The target is the WXG100 family type VII secretion target from Corynebacterium kutscheri, possibly one domain of it: MSFISLNVKEAQEQLRAMLSEAEKQLQIHISSSPELTPSQCGRDFQEFGQKLNIYYRRHHERTTRRYEQLIAALRTGIRNVEELSEQDRDFARKLGEIS
The binder is a 94-residue minibinder, and its starting sequence is: DDRHDLETAVKYLAAIALEAKLEIEEIEKFEEKIKREGRKKRKKKKPDDDDDDERRDRLRRIFEKFMKHAKNFLKLLKKLAKFLKKLGKEVEES

Backbone model:
């Protein structure tokens, strides 16, 4: 009963909303500069600013990759839901034709 | 096979969530280190330099943005993982 009654539309809406939000957050993130200038940290923070900039650039890149992975996973999830729905509908149709 | 594919996706999302959580912890530790080193240097030199305070506020705002995005990312990932596990159980029961 729950197999046949899977609400594909509701599942797809949830996954697409999550995808849209992830894509939005990725765009906000990549529009942010990964660069800090040493002068932004002041003269007392010279060594600091260099380490901060290296870390910030690395973090910016890692975060970009994580959003890309999430987006890929969401697109796979959407396709999997669509394939399950198609299989359920196709199976029910074939049973009706045989009987 | 569909159950295994969903279980694999959940495991993959869990690994990404762990990396994001560790990154959040790294950001927090690094921000605290920067704050401590800034306080030590200000005590050694004139502490009322408005340029340094403005720069520190700017850096704090940047870290706050990363922290918010990282937490939102983790929240979305957890929702997706729960949804995929529920879907996998429904397929198994059929």
């Amino acid at each position: 009963m729950s197999f046949i009654s899977l609400n594909v539309k509701e599942a797809q809406e949830q996954l697409r909303a999550m995808l849209s939000e992830a894509e939005k957050q990725l765009q906000i993130h990549i529009s942010s500069s990964p660069e800090l200038t040493p002068s932004q940290c002041g003269r007392d923070f010279q060594e600091f600013g260099q380490k901060l900039n290296i870390y910030y650039r690395r973090h910016h890149e890692r975060t970009t990759r994580r959003y890309e992975q999430l987006i890929a996973a969401l697109r796979t999830g959407i396709r999997n839901v669509e394939e399950l729905s198609e299989q359920d509908r196709d199976f029910a149709r074939k049973l009706g034709e045989i009987s | 096979d569909d159950r295994h594919d969903l279980e694999t996706a959940v495991k993959y999302l869990a690994a990404i969530a762990l990396e994001a959580k560790l990154e959040i912890e790294e950001i927090e530790k690094f921000e605290e280190k920067i704050k401590r080193e800034g306080r030590k240097k200000r005590k050694k030199k004139k502490p009322d330099d408005d340029d340094d305070d403005e720069r520190r506020d700017r850096l704090r705002r940047i870290f706050e943005k990363f922290m918010k995005h990282a937490k939102n990312f983790l929240k979305l990932l957890k929702k997706l993982a729960k949804f995929l596990k529920k879907l996998g159980k429904e397929v198994e029961e059929s």

Where on the target does the binder sit? Mostly on helices. The middle of the site is rich in aromatic and basic residues: Tyr55, Tyr56, His59, Arg62, Arg66 and Tyr67. Toward one end lie the acidic Asp44 and Glu47 beside Phe48, and toward the other a greasy patch with Met18, Leu70 and Leu74. The starting design has no placement here that the model trusts. Structures and outcomes alike are computed, from a prediction model's view of the interface, and no experiment has confirmed them.

What happens to binding if we go with lysine 41 to methionine, on the binder's first helix? Nothing much, by prediction; it's roughly unchanged, and the starting design stays the running best. Neither version has a trusted pose, so the contacts can't say what losing the positive charge does.

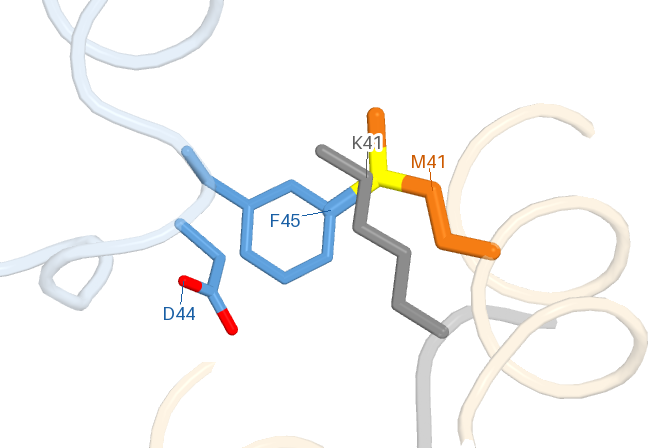
Close-up of lysine 41 to methionine, with the old side chain in gray, the new one in orange and the target's Asp44 and Phe45 in blue. Dashes in these pictures mark polar contacts in a single prediction; some don't hold up in repeat predictions, and the text doesn't count them.

Is isoleucine 34 to methionine, also on the first helix, tolerated without loss of affinity? Yes, with predicted affinity unchanged, so the starting design still leads. The swap trades one greasy side chain for another, and again there is no reliable pose to read.

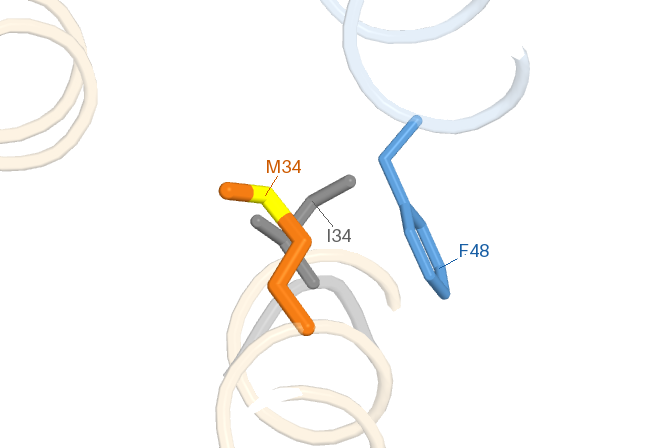
Close-up of isoleucine 34 to methionine, with the target's Phe48.

Should I expect histidine 69 to tryptophan, on the second helix, to leave binding to the target intact, or change it? Change it, for the better, the model predicts, and this becomes the running best. Histidine 69 has no dependable contacts, whereas Trp69 lies against the target's His29, Tyr56, His59, His60 and Thr63. A large aromatic surface probably suits this ring-rich pocket.

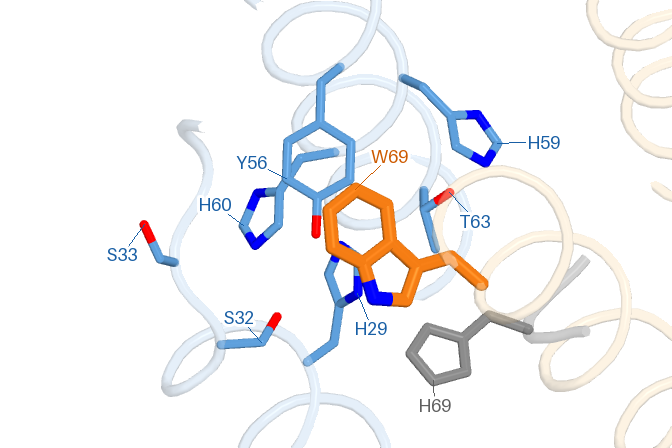
Close-up of histidine 69 to tryptophan, the old binder laid onto the new pose, with the target's His29, Ser32, Ser33, Tyr56, His59, His60 and Thr63.

Is the variant with alanine 20 to asparagine and alanine 70 to aspartate worse at binding the target than the running best? Yes, it is predicted to be worse, and it is set aside. In the running best, Ala20 on the first helix just grazes the target's Arg66, and Ala70 on the second just grazes His59. With both changes the confident pose disappears. Perhaps small, apolar side chains fit these close spots better than polar ones, though the pair can't be separated.

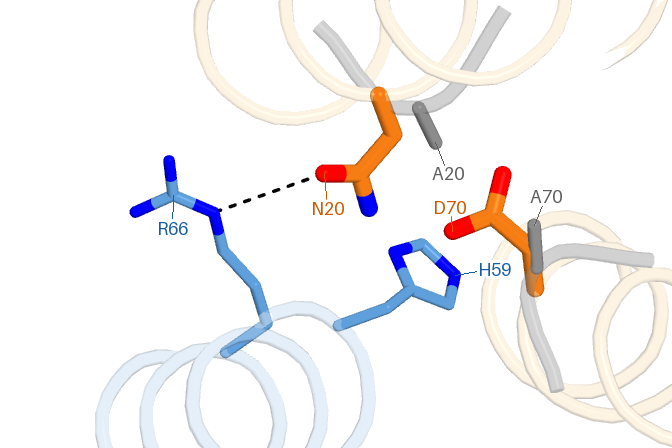
Close-up of alanine 20 to asparagine and alanine 70 to aspartate, with the target's His59 and Arg66.

I'm curious, and would appreciate your insight, about whether phenylalanine 30 to glutamine with glycine 38 to methionine leaves the target bound more firmly than the running best does. Yes, more firmly, by prediction, and the pair is carried forward. Both sit on the first helix. Gln30 keeps Tyr55 but gives up Phe30's contacts with Lys51 and Leu52, while Met38 gains Cys41 and Phe45 where Gly38 only touched Phe48. The added greasy surface at 38 may help, but the pose also shifts, so neither change can claim the credit.

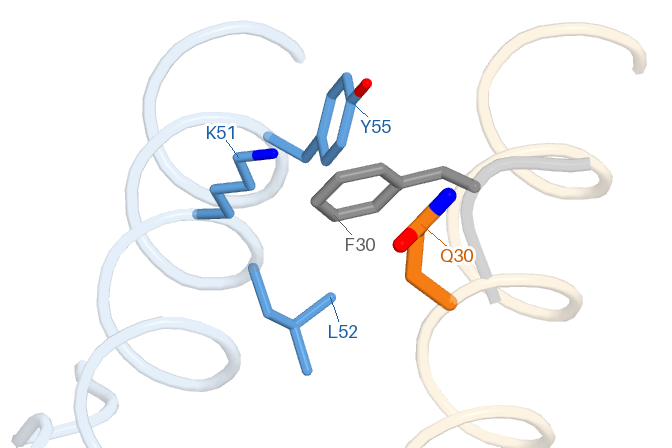
Close-up of phenylalanine 30 to glutamine, with the target's Lys51, Leu52 and Tyr55.

I'm tempted to drop glutamate 37 to arginine with phenylalanine 73 to tyrosine from the panel. Would that mean missing a better binder? No, drop it; predicted binding declines by a large margin, and the running best stands. Arg37, on the first helix, still meets the target's Phe45 and Phe48, and Tyr73, on the second, still meets Thr63, Arg66 and Tyr67. These contacts hardly explain so large a fall. One possible factor is that arginine brings positive charge to a stretch that includes the target's Lys51.

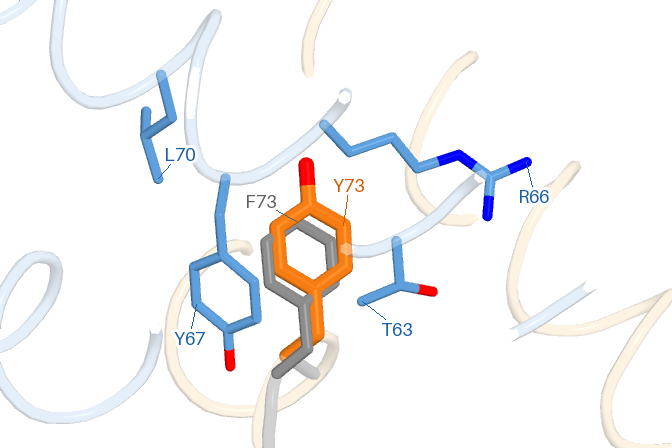
Close-up of phenylalanine 73 to tyrosine, with the target's Thr63, Arg66, Tyr67 and Leu70.

What happens to binding if we go with phenylalanine 73 to leucine and serine 94 to phenylalanine? It gets much weaker, the model predicts, so neither is kept. Leu73 holds Arg66 and Tyr67 but loses Thr63. At the binder's tail, Ser94 has no steady partner, while Phe94 finds the target's Ile4 and Phe91. The pose moves, and the first helix loses its contacts with His59 and Tyr56. New greasy contact at the tail evidently doesn't make up for that in the model.

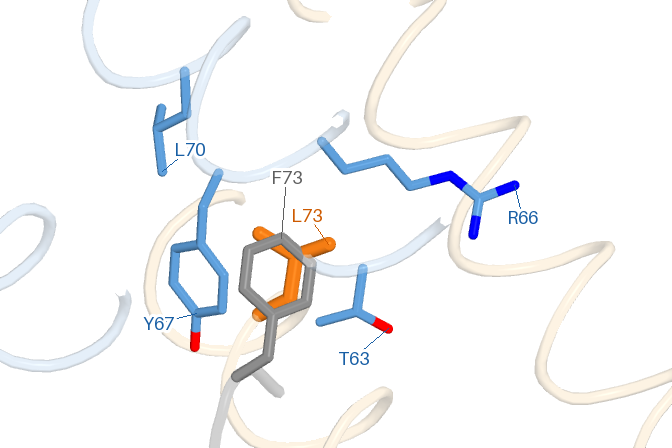
Close-up of phenylalanine 73 to leucine, with the target's Thr63, Arg66, Tyr67 and Leu70.

Is lysine 41 to glutamate, together with phenylalanine 63 to aspartate, tolerated without loss of affinity? No, much of the predicted affinity is lost, and the running best is unchanged. Lys41 forms a salt bridge with the target's Asp44; Glu41, carrying the opposite charge, cannot. On the second helix, Phe63 rests against Leu52, while Asp63 makes a hydrogen bond to Tyr56 instead. Either loss could plausibly hurt, and they arrive together.

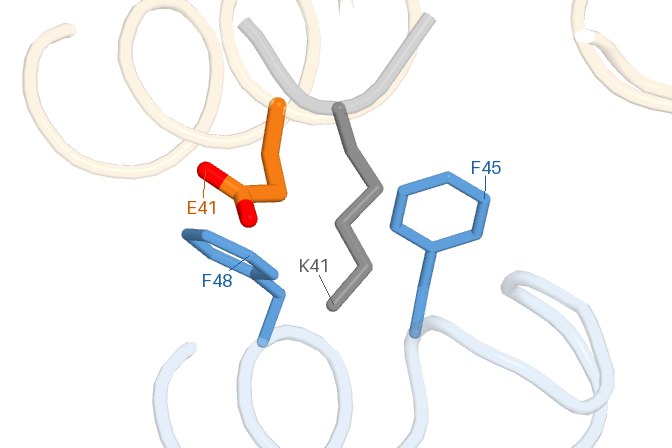
Close-up of lysine 41 to glutamate, the old binder laid onto the new pose, with the target's Phe45 and Phe48.

Should I expect leucine 59 to asparagine with isoleucine 62 to valine to leave binding to the target intact, or change it? Change it, for the worse and by a lot, in the prediction; the pair is not kept. Both positions are on the second helix. Leu59 meets the target's Cys41, and Ile62 lightly touches Glu35, Leu36, Gln40 and Tyr56. The changed design has no trusted pose. Polar asparagine in a greasy spot is a likely contributor, but not a proven one.

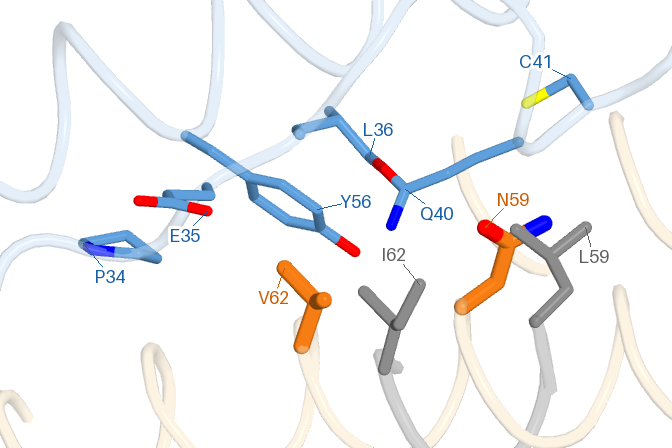
Close-up of leucine 59 to asparagine and isoleucine 62 to valine, with the target's Pro34, Glu35, Leu36, Gln40, Cys41 and Tyr56.

Is the variant with glutamine 30 to asparagine and isoleucine 62 to valine worse at binding the target than the running best? Yes, it is predicted to be worse, and the running best holds. Asn30 keeps Tyr55, and Val62 rests on Leu36. Elsewhere on the first helix, though, Glu26 loses Tyr55, Ile34 loses Leu52 and Met38 loses Cys41. Both new side chains are shorter, which may loosen the fit.

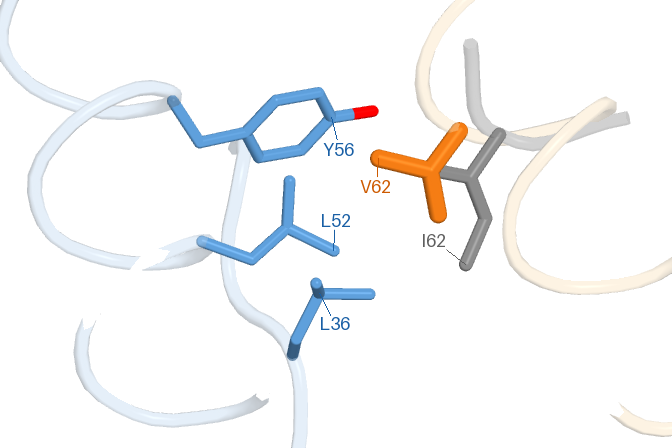
Close-up of isoleucine 62 to valine, the old binder laid onto the new pose, with the target's Leu36, Leu52 and Tyr56.

I'm curious, and would appreciate your insight, about whether isoleucine 24 to phenylalanine with glutamate 37 to arginine leaves the target bound more firmly than the running best does. No, far less firmly, by prediction, and both first-helix changes are left behind. Ile24 rests on the target's His59 and Glu37 on Phe45 and Phe48; with the pair changed, no confident pose remains. The bulk of Phe24 and the reversed charge at 37 are both suspects.

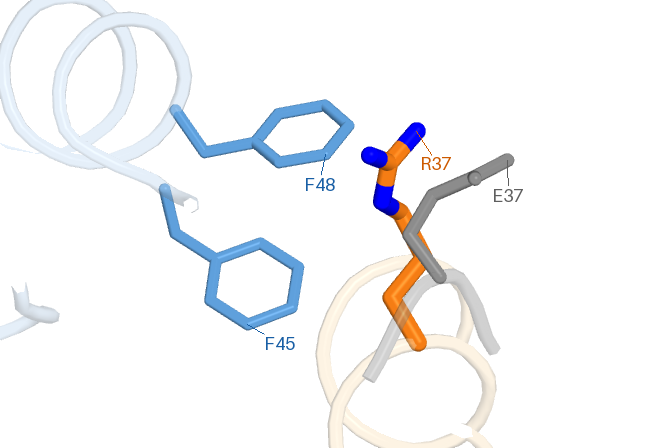
Close-up of glutamate 37 to arginine, with the target's Phe45 and Phe48.

I'm tempted to drop isoleucine 24 to asparagine with leucine 59 to valine from the panel. Would that mean missing a better binder? No, drop it; predicted binding declines sharply, and the running best stays. Ile24's contact with His59 and Leu59's contact with Cys41 both vanish along with the confident pose. Asn24 is polar and Val59 is smaller, so each plausibly gives up greasy contact.

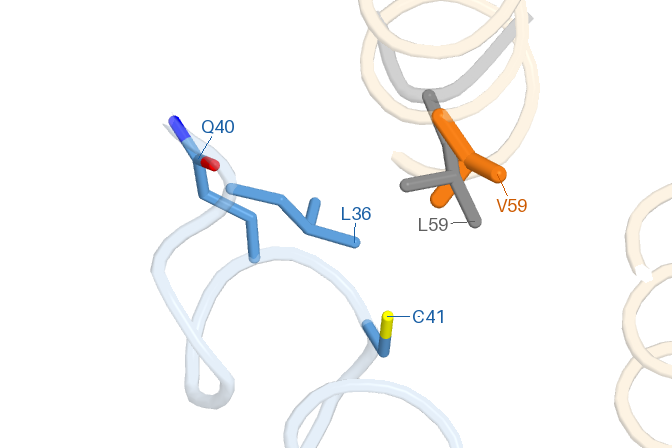
Close-up of leucine 59 to valine, the variant laid onto the earlier design's pose, with the target's Leu36, Gln40 and Cys41.

What happens to binding if we go with leucine 13 to arginine and phenylalanine 63 to isoleucine? It gets weaker, the model predicts, so the running best is kept. Leu13, on the first helix, just reaches the target's Leu70, and Arg13 touches Ser99 instead. On the second helix, Phe63's contact with Leu52 gives way to a light touch on Tyr56. Nearby, Arg55 also loses Gln40, Cys41 and Gly42. Isoleucine is greasy but lacks phenylalanine's reach and ring, which may matter at 63.

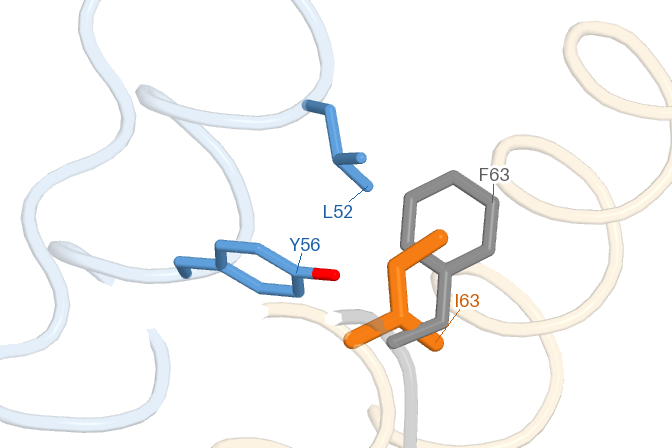
Close-up of phenylalanine 63 to isoleucine, with the target's Leu52 and Tyr56.

Is phenylalanine 66 to methionine, together with phenylalanine 73 to valine, tolerated without loss of affinity? Yes, and predicted affinity improves by a large margin, making this the running best. Both sit on the second helix. Met66 keeps the target's Tyr56 and His59 and swaps Pro34 for Tyr55; Val73 keeps Thr63, Arg66 and Tyr67. As the pose shifts, Glu26 gains a salt bridge with Arg62, while Glu19 loses one with Arg66. Slimmer greasy side chains may let the helices settle better, but the pair shares the credit.

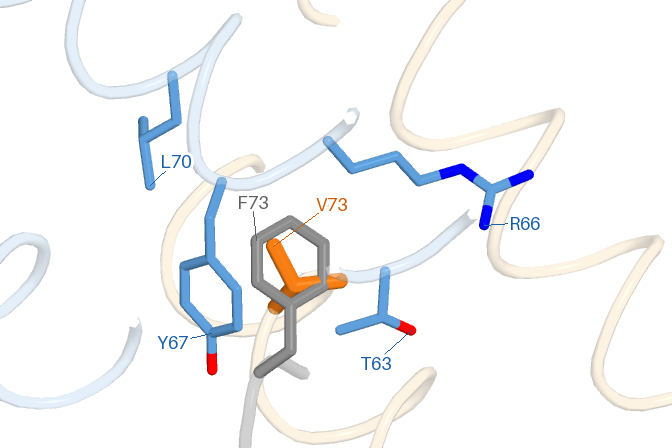
Close-up of phenylalanine 73 to valine, with the target's Thr63, Arg66, Tyr67 and Leu70.

Should I expect leucine 6 to phenylalanine with lysine 21 to glutamine, both on the first helix, to leave binding to the target intact, or change it? Leave it about intact, the model predicts, and the running best stays. Phe6 picks up the target's Asn80, where Leu6 has no steady contact; position 21 has none before or after. One extra contact at the edge seems to add little.

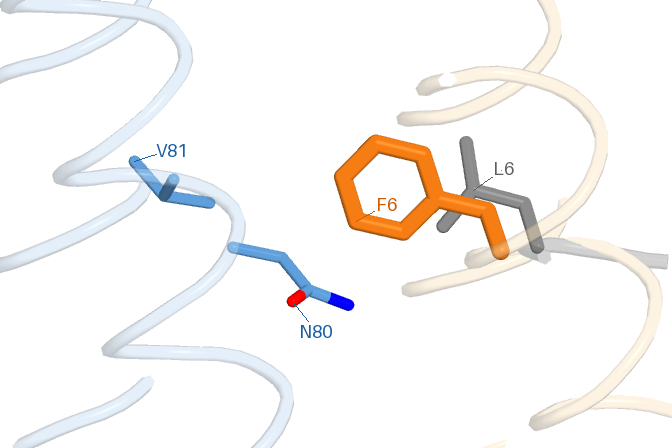
Close-up of leucine 6 to phenylalanine, with the target's Asn80 and Val81.

Is the variant with isoleucine 27 to leucine and arginine 42 to tyrosine worse at binding the target than the running best? No, it is predicted to be about equivalent, so it isn't carried forward. Leu27 still rests on His59, as expected of a similar greasy side chain. Arg42 has salt bridges with Asp44 and Glu47, while Tyr42 has a hydrogen bond to Asp44's backbone. The contacts don't show why losing those salt bridges costs so little.

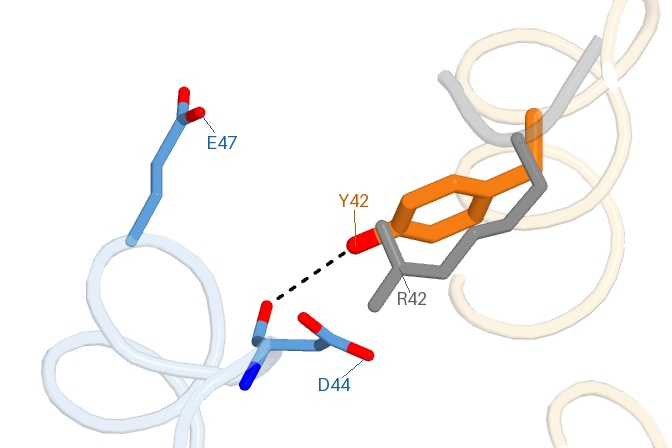
Close-up of arginine 42 to tyrosine, with the target's Asp44 and Glu47.

I'm curious, and would appreciate your insight, about whether lysine 79 to threonine leaves the target bound more firmly than the running best does. No, about as firmly, by prediction, and the running best is unchanged. Position 79, on the second helix, rests against the target's Met18 with either side chain. Lysine's charge has no partner there, which may be why losing it matters little.

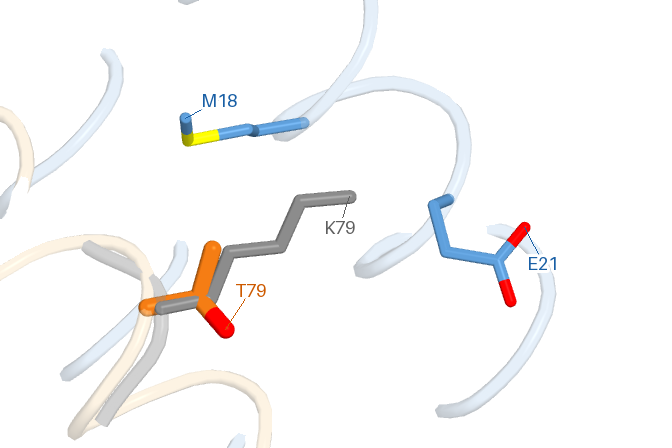
Close-up of lysine 79 to threonine, with the target's Met18 and Glu21.

Which design comes out on top? The one carrying Trp69, Gln30, Met38, Met66 and Val73, predicted to be far better than the start and now with a confident interface: DDRHDLETAVKYLAAIALEAKLEIEEIEKQEEKIKREMRKKRKKKKPDDDDDDERRDRLRRIFEKMMKWAKNVLKLLKKLAKFLKKLGKEVEES

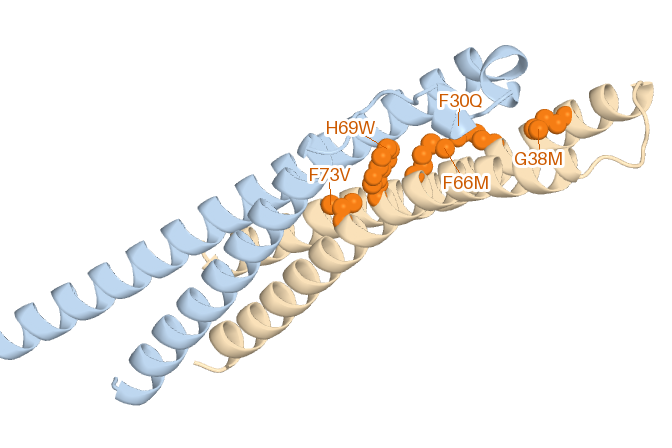
The whole final complex, target in pale blue and binder in pale orange, with the side chains that differ from the start shown as orange spheres.

So what does this target want from a binder? The predictions favor a greasy, well-fitted second helix. Tryptophan at 69 is the clearest lesson, since it was changed alone: a broad aromatic side chain against Tyr56, His59 and their neighbors. Methionine at 66 and valine at 73 do well together, while tyrosine and leucine at 73 appear only in losing pairs. Leucine at 59, isoleucine at 62 and phenylalanine at 63 look worth keeping, as every replacement tried there comes with a loss, though always alongside another change.

On the first helix, the predictions favor acids facing the target's basic residues: Glu23 with Arg66, Glu26 with Arg62, and Glu37 with Lys51. Arginine at 37 sits in two badly losing pairs, so reversing that charge looks risky. Near Asp44 and Glu47 positive side chains make sense, yet tyrosine at 42 is tolerated, so that charge seems helpful rather than essential. Positions 6, 21 and 79 look forgiving.

What should be avoided? Polar or acidic side chains in the greasy contacts, and extra bulk at the edges in the hope that it makes up for a disturbed center.